Q: What is the target, and where does the binder meet it?

The target sequence is: MRRREVVVNRSVIRSILDYAKACHPKEGILLLKGSLSKNRITVNEVEIPPLAVHGFGFSNFPLHMLPLDFSVVGTAHSHPSGVLRPSITDLNKFYGRIMIIAAYPYRSEENVAVFDREGRLIEYEVVSDV

The starting nanobody is: QVQLVESGGGSVQAGGSLRLSCAASGKTSDLRAMGWFRQAPGKEREGVAALNLRVAAKYYADSVKGRFTVSLDNAKNTVYLQMNSLKPEDTALYYCAATRDSDWDLSDDGDFDYWGQGTQVTVSA

The two are predicted to dock like this:
Amino acid sequence: MRRREVVVNRSVIRSILDYAKACHPKEGILLLKGSLSKNRITVNEVEIPPLAVHGFGFSNFPLHMLPLDFSVVGTAHSHPSGVLRPSITDLNKFYGRIMIIAAYPYRSEENVAVFDREGRLIEYEVVSDV
Amino acid sequence: QVQLVESGGGSVQAGGSLRLSCAASGKTSDLRAMGWFRQAPGKEREGVAALNLRVAAKYYADSVKGRFTVSLDNAKNTVYLQMNSLKPEDTALYYCAATRDSDWDLSDDGDFDYWGQGTQVTVSA
């Protein structure tokens, strides 16, 4: 079965890393915004979810309470543990088309990876902002 | 301690395709990125495409986006560059490069530690 290409703006990756650092040692949670087409998922923006200020970690985040927004293509969250792969609990909270994880020490793009609903690592293209 | 050997270069008419290969051998487990650079006569060497080997991120120069695809075969320690819709301005000596540096950038060939000898690509009008 053919998988959609995933394209992520470099500014999104930088924003995820910066947000994860600011939240550390707590988990940070972001909504990924962009577009979906037949063959492509584009991620060009991040958004702090409405309930993020209430101190939820990703595993307890109430995804079902988010308003409908077709520009949301997935989620990102951080792992203070440094583990750059989803847990079973993370996969049970999968939302949208992709899950991005940023892992401590949040130093570079090597600390950011993209996963599908089954927890498989997804290839993605990093592009400059338009 | 890393050797890079390119192959697959040649001559093709505009609109054609070529696939370059770069076989890596030696102490490859510490590599953080592999990619492709090119140098046309009288021009500076420029980045074409690269892979972040730890997280499967791909990077392309604007001039090749949509036409070139970089990929990795882990079983063979080989990086490929599939070049489609070739143009005469793609004519250059193409180099495979690799780095152990985590803070590399495709726009800076100085970030790359290991280089192949290059393979010539010639695209005729």

A: The target is an archaeal JAB domain-containing protein. Its site combines two acidic helix residues, Glu109 and Glu110, with Val112, Ala113 and a stretch running from the loop at Leu121 into a strand at Tyr124 to Val126. The binder's CDR2 makes most of the contacts, including backbone hydrogen bonds to that strand. Numbering is sequential along each chain and follows no antibody scheme. All structures and binding changes here are computed, not measured.

Q: Is p.Tyr59Leu, in the binder's CDR2, bad news for binding?

A: Yes, the prediction is very bad news. Tyr59 hydrogen bonds to target Glu109 and rests against Val126, whereas the leucine design has no reliable placement on the target. Leucine is hydrophobic but lacks the ring and hydroxyl, which may explain the loss. The starting design remains the reference, meaning the best so far, on which each new design is built.

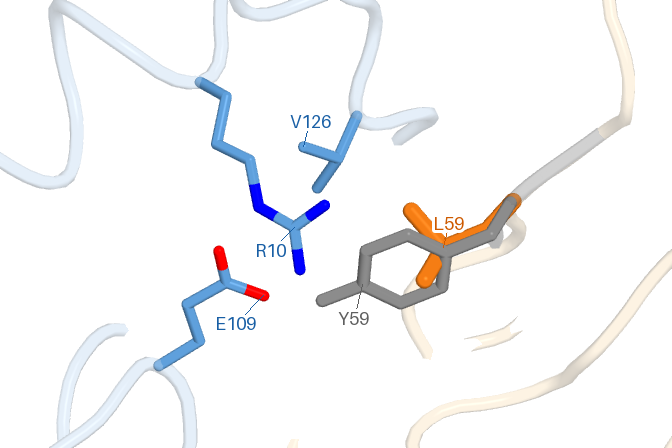
The p.Tyr59Leu design is laid onto the earlier pose, with the old side chain gray, the new one orange, and target Arg10, Glu109 and Val126 blue. Each close-up shows one of several predicted models, with close polar atoms joined by dashes; the text follows the consensus of the predictions, so the two can differ.

Q: How is binding affected by p.Tyr59Lys?

A: Negatively, by a large predicted margin. Lysine might seem a natural partner for target Glu109, but no trustworthy pose emerges. A positive charge apparently cannot replace what tyrosine supplies, so Tyr59 stays.

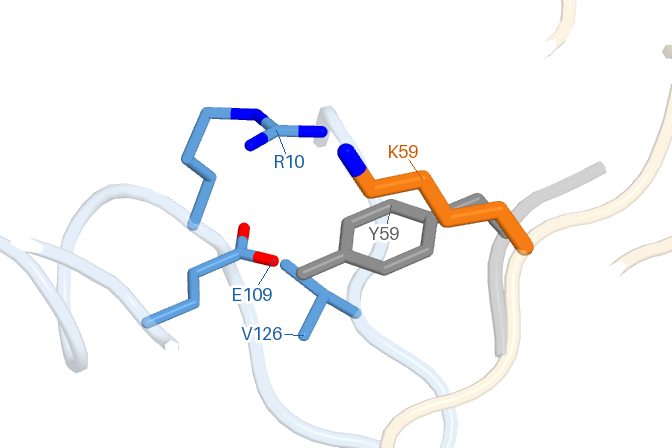
Binder p.Tyr59Lys is shown with target Arg10, Glu109 and Val126.

Q: Is p.Ala56Leu, also in CDR2, an upgrade over the reference?

A: Yes, it is a predicted upgrade, and it becomes the reference. Both residues touch target Leu121 and Glu123 and make a backbone hydrogen bond to Tyr124. With the partners unchanged, the larger leucine probably covers the same surface more fully.

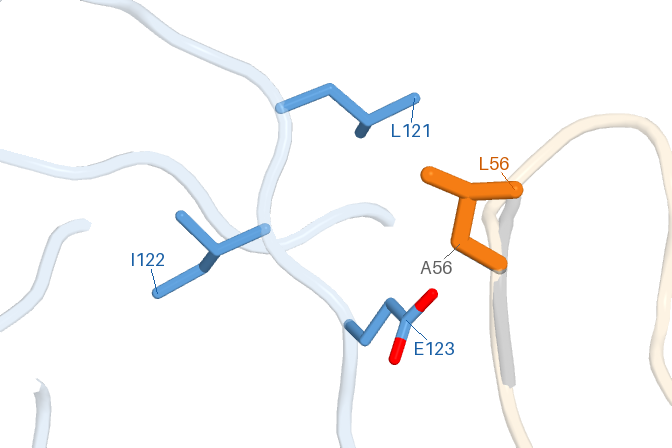
Binder p.Ala56Leu is shown with target Leu121, Ile122 and Glu123.

Q: If p.Ser102Thr goes into CDR3, is the complex more or less stable?

A: About equally stable in the model. Ser102 only grazes target Glu110, while threonine sits against it, and binder Tyr59 gains packing with target Glu109. The added contact brings no clear benefit, so the reference keeps serine.

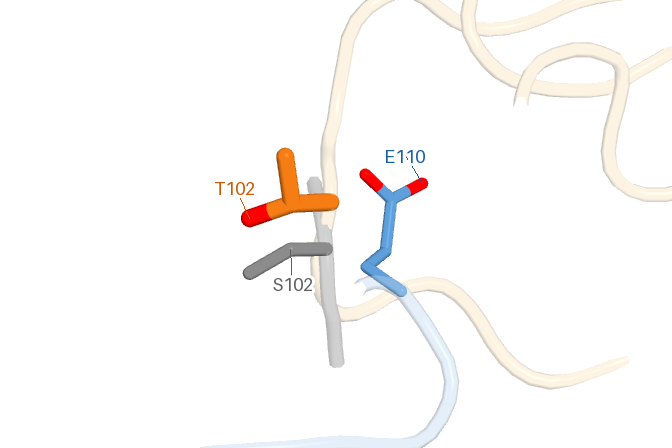
Binder p.Ser102Thr is shown with target Glu110.

Q: After p.Asn52Tyr in CDR2, does binding go down?

A: No, predicted binding goes up instead. Asn52 hardly reaches target Glu110, but tyrosine lies against both Glu109 and Glu110. Glutamates have carbon stems as well as charged tips, and a broad ring plausibly suits them. Tyr52 joins Leu56 in the reference.

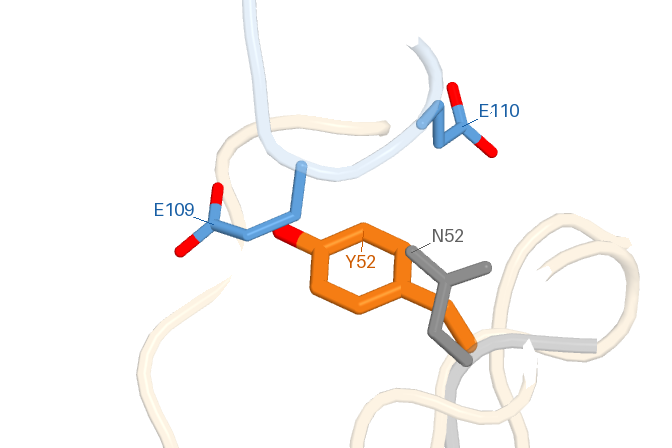
Binder p.Asn52Tyr is shown with target Glu109 and Glu110.

Q: Is p.Ser102Asn bad news for the binder?

A: Yes, it is expected to weaken binding. Serine brushes target Ser108 and Glu110, and asparagine presses closer to Glu110. Binder Tyr52 gains a hydrogen bond to target Glu109, and binder Arg54 a salt bridge to Glu110, but binder Arg32 loses its packing and salt bridge there. The rearrangement seems to cost more than it returns, and Ser102 stays.

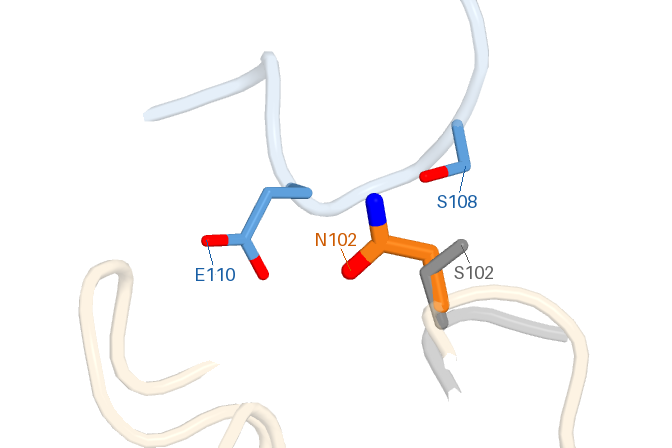
Binder p.Ser102Asn is shown with target Ser108 and Glu110.

Q: What does p.Tyr59Asn do to binding?

A: It lowers predicted binding. Asparagine keeps the hydrogen bond to target Glu109 and adds one to Arg10, while binder Arg54 gains a salt bridge with target Glu110. However, the contact with target Val126 disappears. Together with the leucine and lysine designs, this suggests that position 59 needs tyrosine's combination of packing and hydrogen bonding.

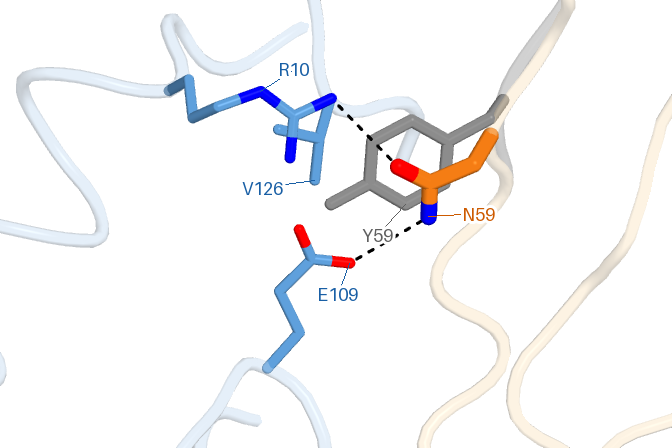
Binder p.Tyr59Asn is shown with target Arg10, Glu109 and Val126.

Q: Is p.Val55Lys in CDR2 an upgrade?

A: No, it is a large computed downgrade. Val55 nestles against target Glu110, Val112 and Ala113, and with lysine the binder finds no dependable pose. A long, charged side chain may not fit there, despite the acidic neighbours.

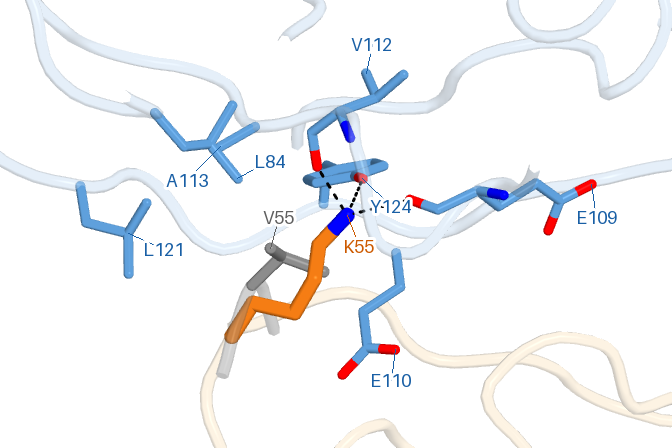
Binder p.Val55Lys is shown with nearby target residues, including Glu109, Glu110, Val112 and Ala113.

Q: With p.Arg32Pro in CDR1, would the complex be more or less stable?

A: About equally stable, by prediction. Arg32 lies against target Glu110 and forms a salt bridge with it, whereas proline scarcely meets it. Binder Tyr59 and Ser102 gain packing on target Glu109 and Glu110, respectively, which may compensate. The salt bridge looks dispensable in this design, though the reference keeps Arg32.

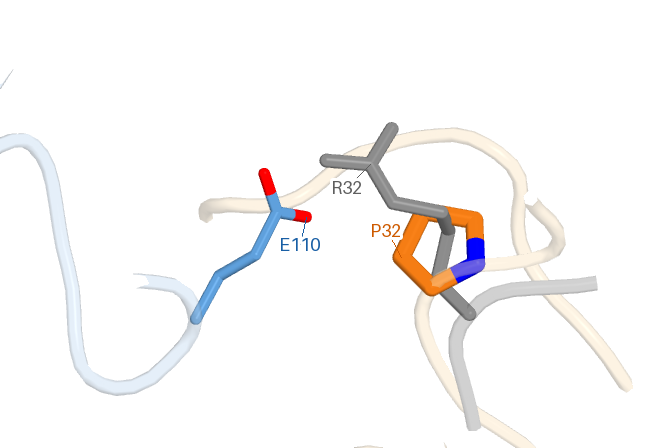
Binder p.Arg32Pro is shown with target Glu110.

Q: Does binding fall after p.Ala57Lys in CDR2?

A: Yes, it falls sharply in the model. Ala57 touches target Tyr124 and sits between the two binder residues that hydrogen bond to the strand's backbone. The lysine design cannot be placed with confidence, perhaps because its bulk disturbs that pairing.

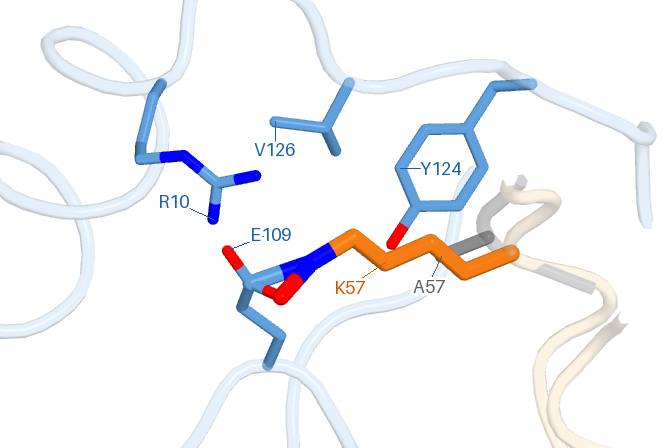
Binder p.Ala57Lys is shown with target Arg10, Glu109, Tyr124 and Val126.

Q: Is the smaller substitution p.Ala57Val bad news?

A: Yes, predicted binding is far worse here too. No credible pose remains to show what becomes of alanine's contact with target Tyr124. Since valine is uncharged, limited room is the simplest inference covering both substitutions, and Ala57 stays.

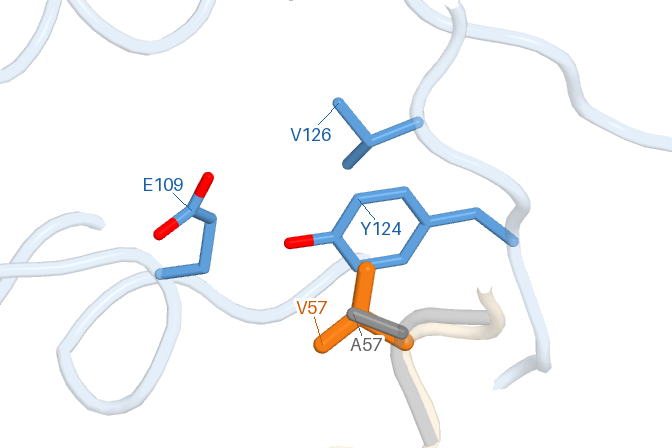
Binder p.Ala57Val is shown with target Glu109, Tyr124 and Val126.

Q: How is binding affected by p.Arg32Gln?

A: Negatively, according to the prediction. Neutral glutamine gives up the salt bridge and nearly all contact with target Glu110. Binder Ala57 and Tyr59 gain packing on target Glu109, and binder Ser102 on Glu110. Proline loses the same bridge without a clear penalty, so the contacts do not explain the difference.

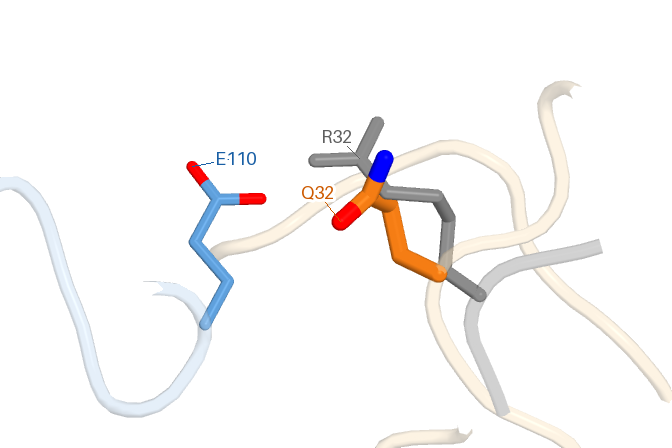
Binder p.Arg32Gln is shown with target Glu110.

Q: Does p.Lys58Ser in CDR2 improve on the reference?

A: No, it is a steep predicted downgrade. Lys58 lies along target Glu123 and Tyr124 and forms a salt bridge with Glu123. Serine loses those contacts, though it keeps the backbone hydrogen bonds to Tyr124 and Val126 and adds a bond to the Tyr124 backbone. Strand pairing alone seems insufficient without lysine's reach and charge.

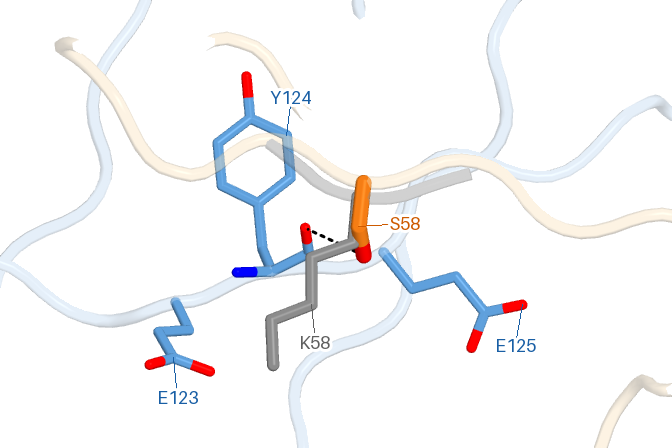
Binder p.Lys58Ser is shown with target Glu123, Tyr124 and Glu125.

Q: Would p.Leu56Val make the complex more or less stable?

A: Less stable, as modelled. Valine retains the contact with target Glu123 and the backbone bond to Tyr124, but no longer reaches Leu121. That suggests leucine's hydrophobic contact with target Leu121 is worth keeping.

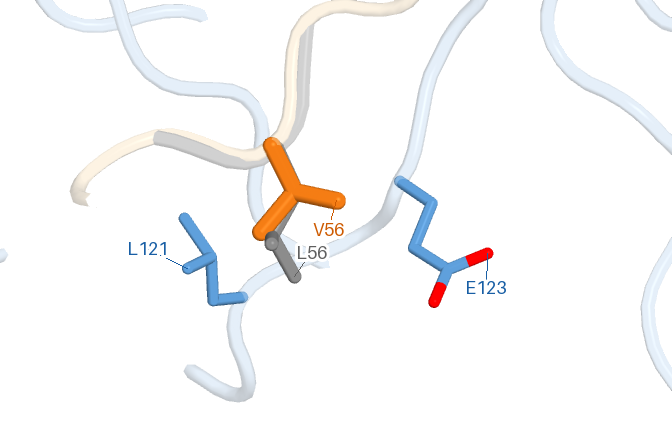
Binder p.Leu56Val is shown with target Leu121 and Glu123.

Q: And after p.Leu56Gly, does binding go down?

A: Yes, computed binding goes down. Without a side chain, glycine loses both target Leu121 and Glu123, leaving only the backbone bond to Tyr124. It may also loosen the loop. Leu56 stays in the reference.

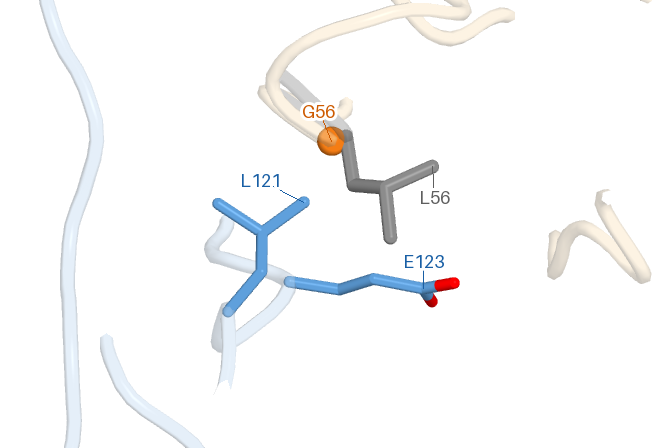
Binder p.Leu56Gly is shown with target Leu121 and Glu123.

Q: Is p.Tyr52Asp bad news for binding?

A: Yes, the predicted loss is large. Tyrosine rests on target Glu109 and Glu110, while aspartate holds no lasting contact, plausibly because like charges repel. Binder Arg32 and Val55 also lose their packing against Glu110. New contacts from binder Leu56 to target Ile122 and from binder Leu72 to target Glu123 do not rescue the design.

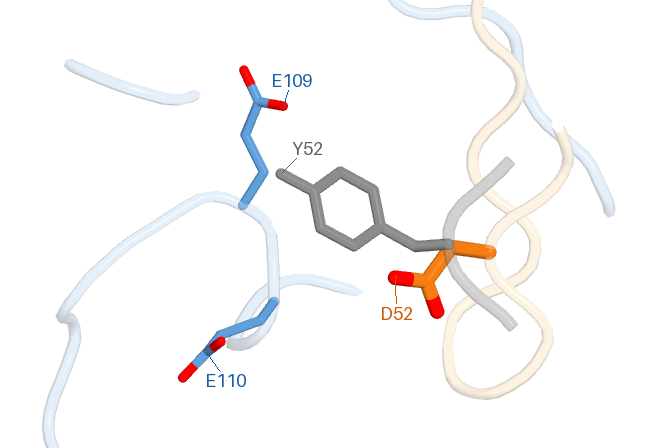
Binder p.Tyr52Asp is shown with target Glu109 and Glu110.

Q: How does p.Val55Ser affect binding?

A: Positively in the prediction, and it is carried into the reference. Serine gives up valine's contact with target Val112, keeps Glu110 and Ala113, and hydrogen bonds to the backbone of Glu109. Binder Arg54 now bonds to the backbone of target Gly82 and leans on Leu84, while binder Ala57 meets target Glu109. A small hydroxyl side chain may satisfy the backbone here and let neighbouring residues settle.

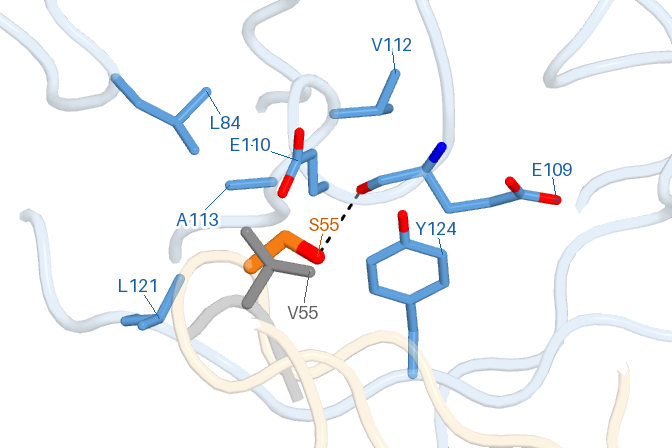
Binder p.Val55Ser is shown with nearby target residues, including Leu84, Glu109, Glu110, Val112 and Ala113.

Q: Which design is best overall?

A: The one combining p.Asn52Tyr, p.Val55Ser and p.Ala56Leu, all in CDR2. It is predicted to bind far better than the starting nanobody, and its interface is modelled with confidence.

Its sequence is: QVQLVESGGGSVQAGGSLRLSCAASGKTSDLRAMGWFRQAPGKEREGVAALYLRSLAKYYADSVKGRFTVSLDNAKNTVYLQMNSLKPEDTALYYCAATRDSDWDLSDDGDFDYWGQGTQVTVSA

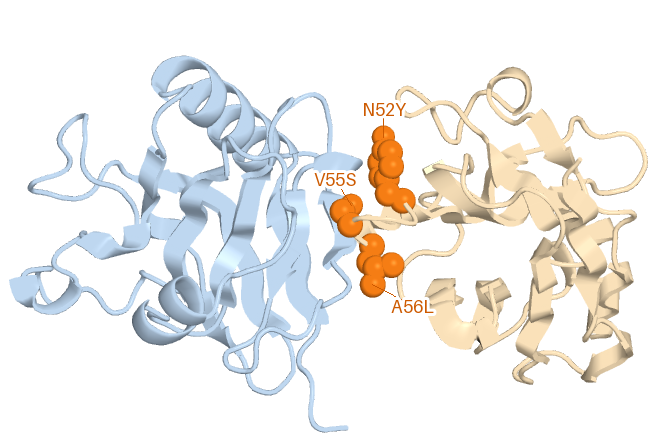
The whole final complex shows the target in pale blue and the binder in pale orange, with the substituted Tyr52, Ser55 and Leu56 side chains as orange spheres.

Q: What does this target want from a binder?

A: The predictions favor a CDR2 whose backbone pairs with target Tyr124 and Val126, supported by well-fitted side chains. On the binder, that means leucine at 56 to cover target Leu121, a small alanine at 57, a long, positive lysine at 58 for target Glu123, and tyrosine at 59 to span target Glu109 and Val126. Facing the acidic helix, they favor an aromatic residue at binder position 52 and a small hydrogen-bonding one at 55.

They disfavor a negative charge at binder position 52, extra bulk at 57, shorter side chains at 56 or 58, and replacement of Tyr59. Lysine at 55, 57 or 59 fares very poorly, so an acidic site is not reason enough to add positive charge. Binder positions 32 and 102 tolerate proline and threonine, respectively, but glutamine at 32 and asparagine at 102 both lower predicted binding.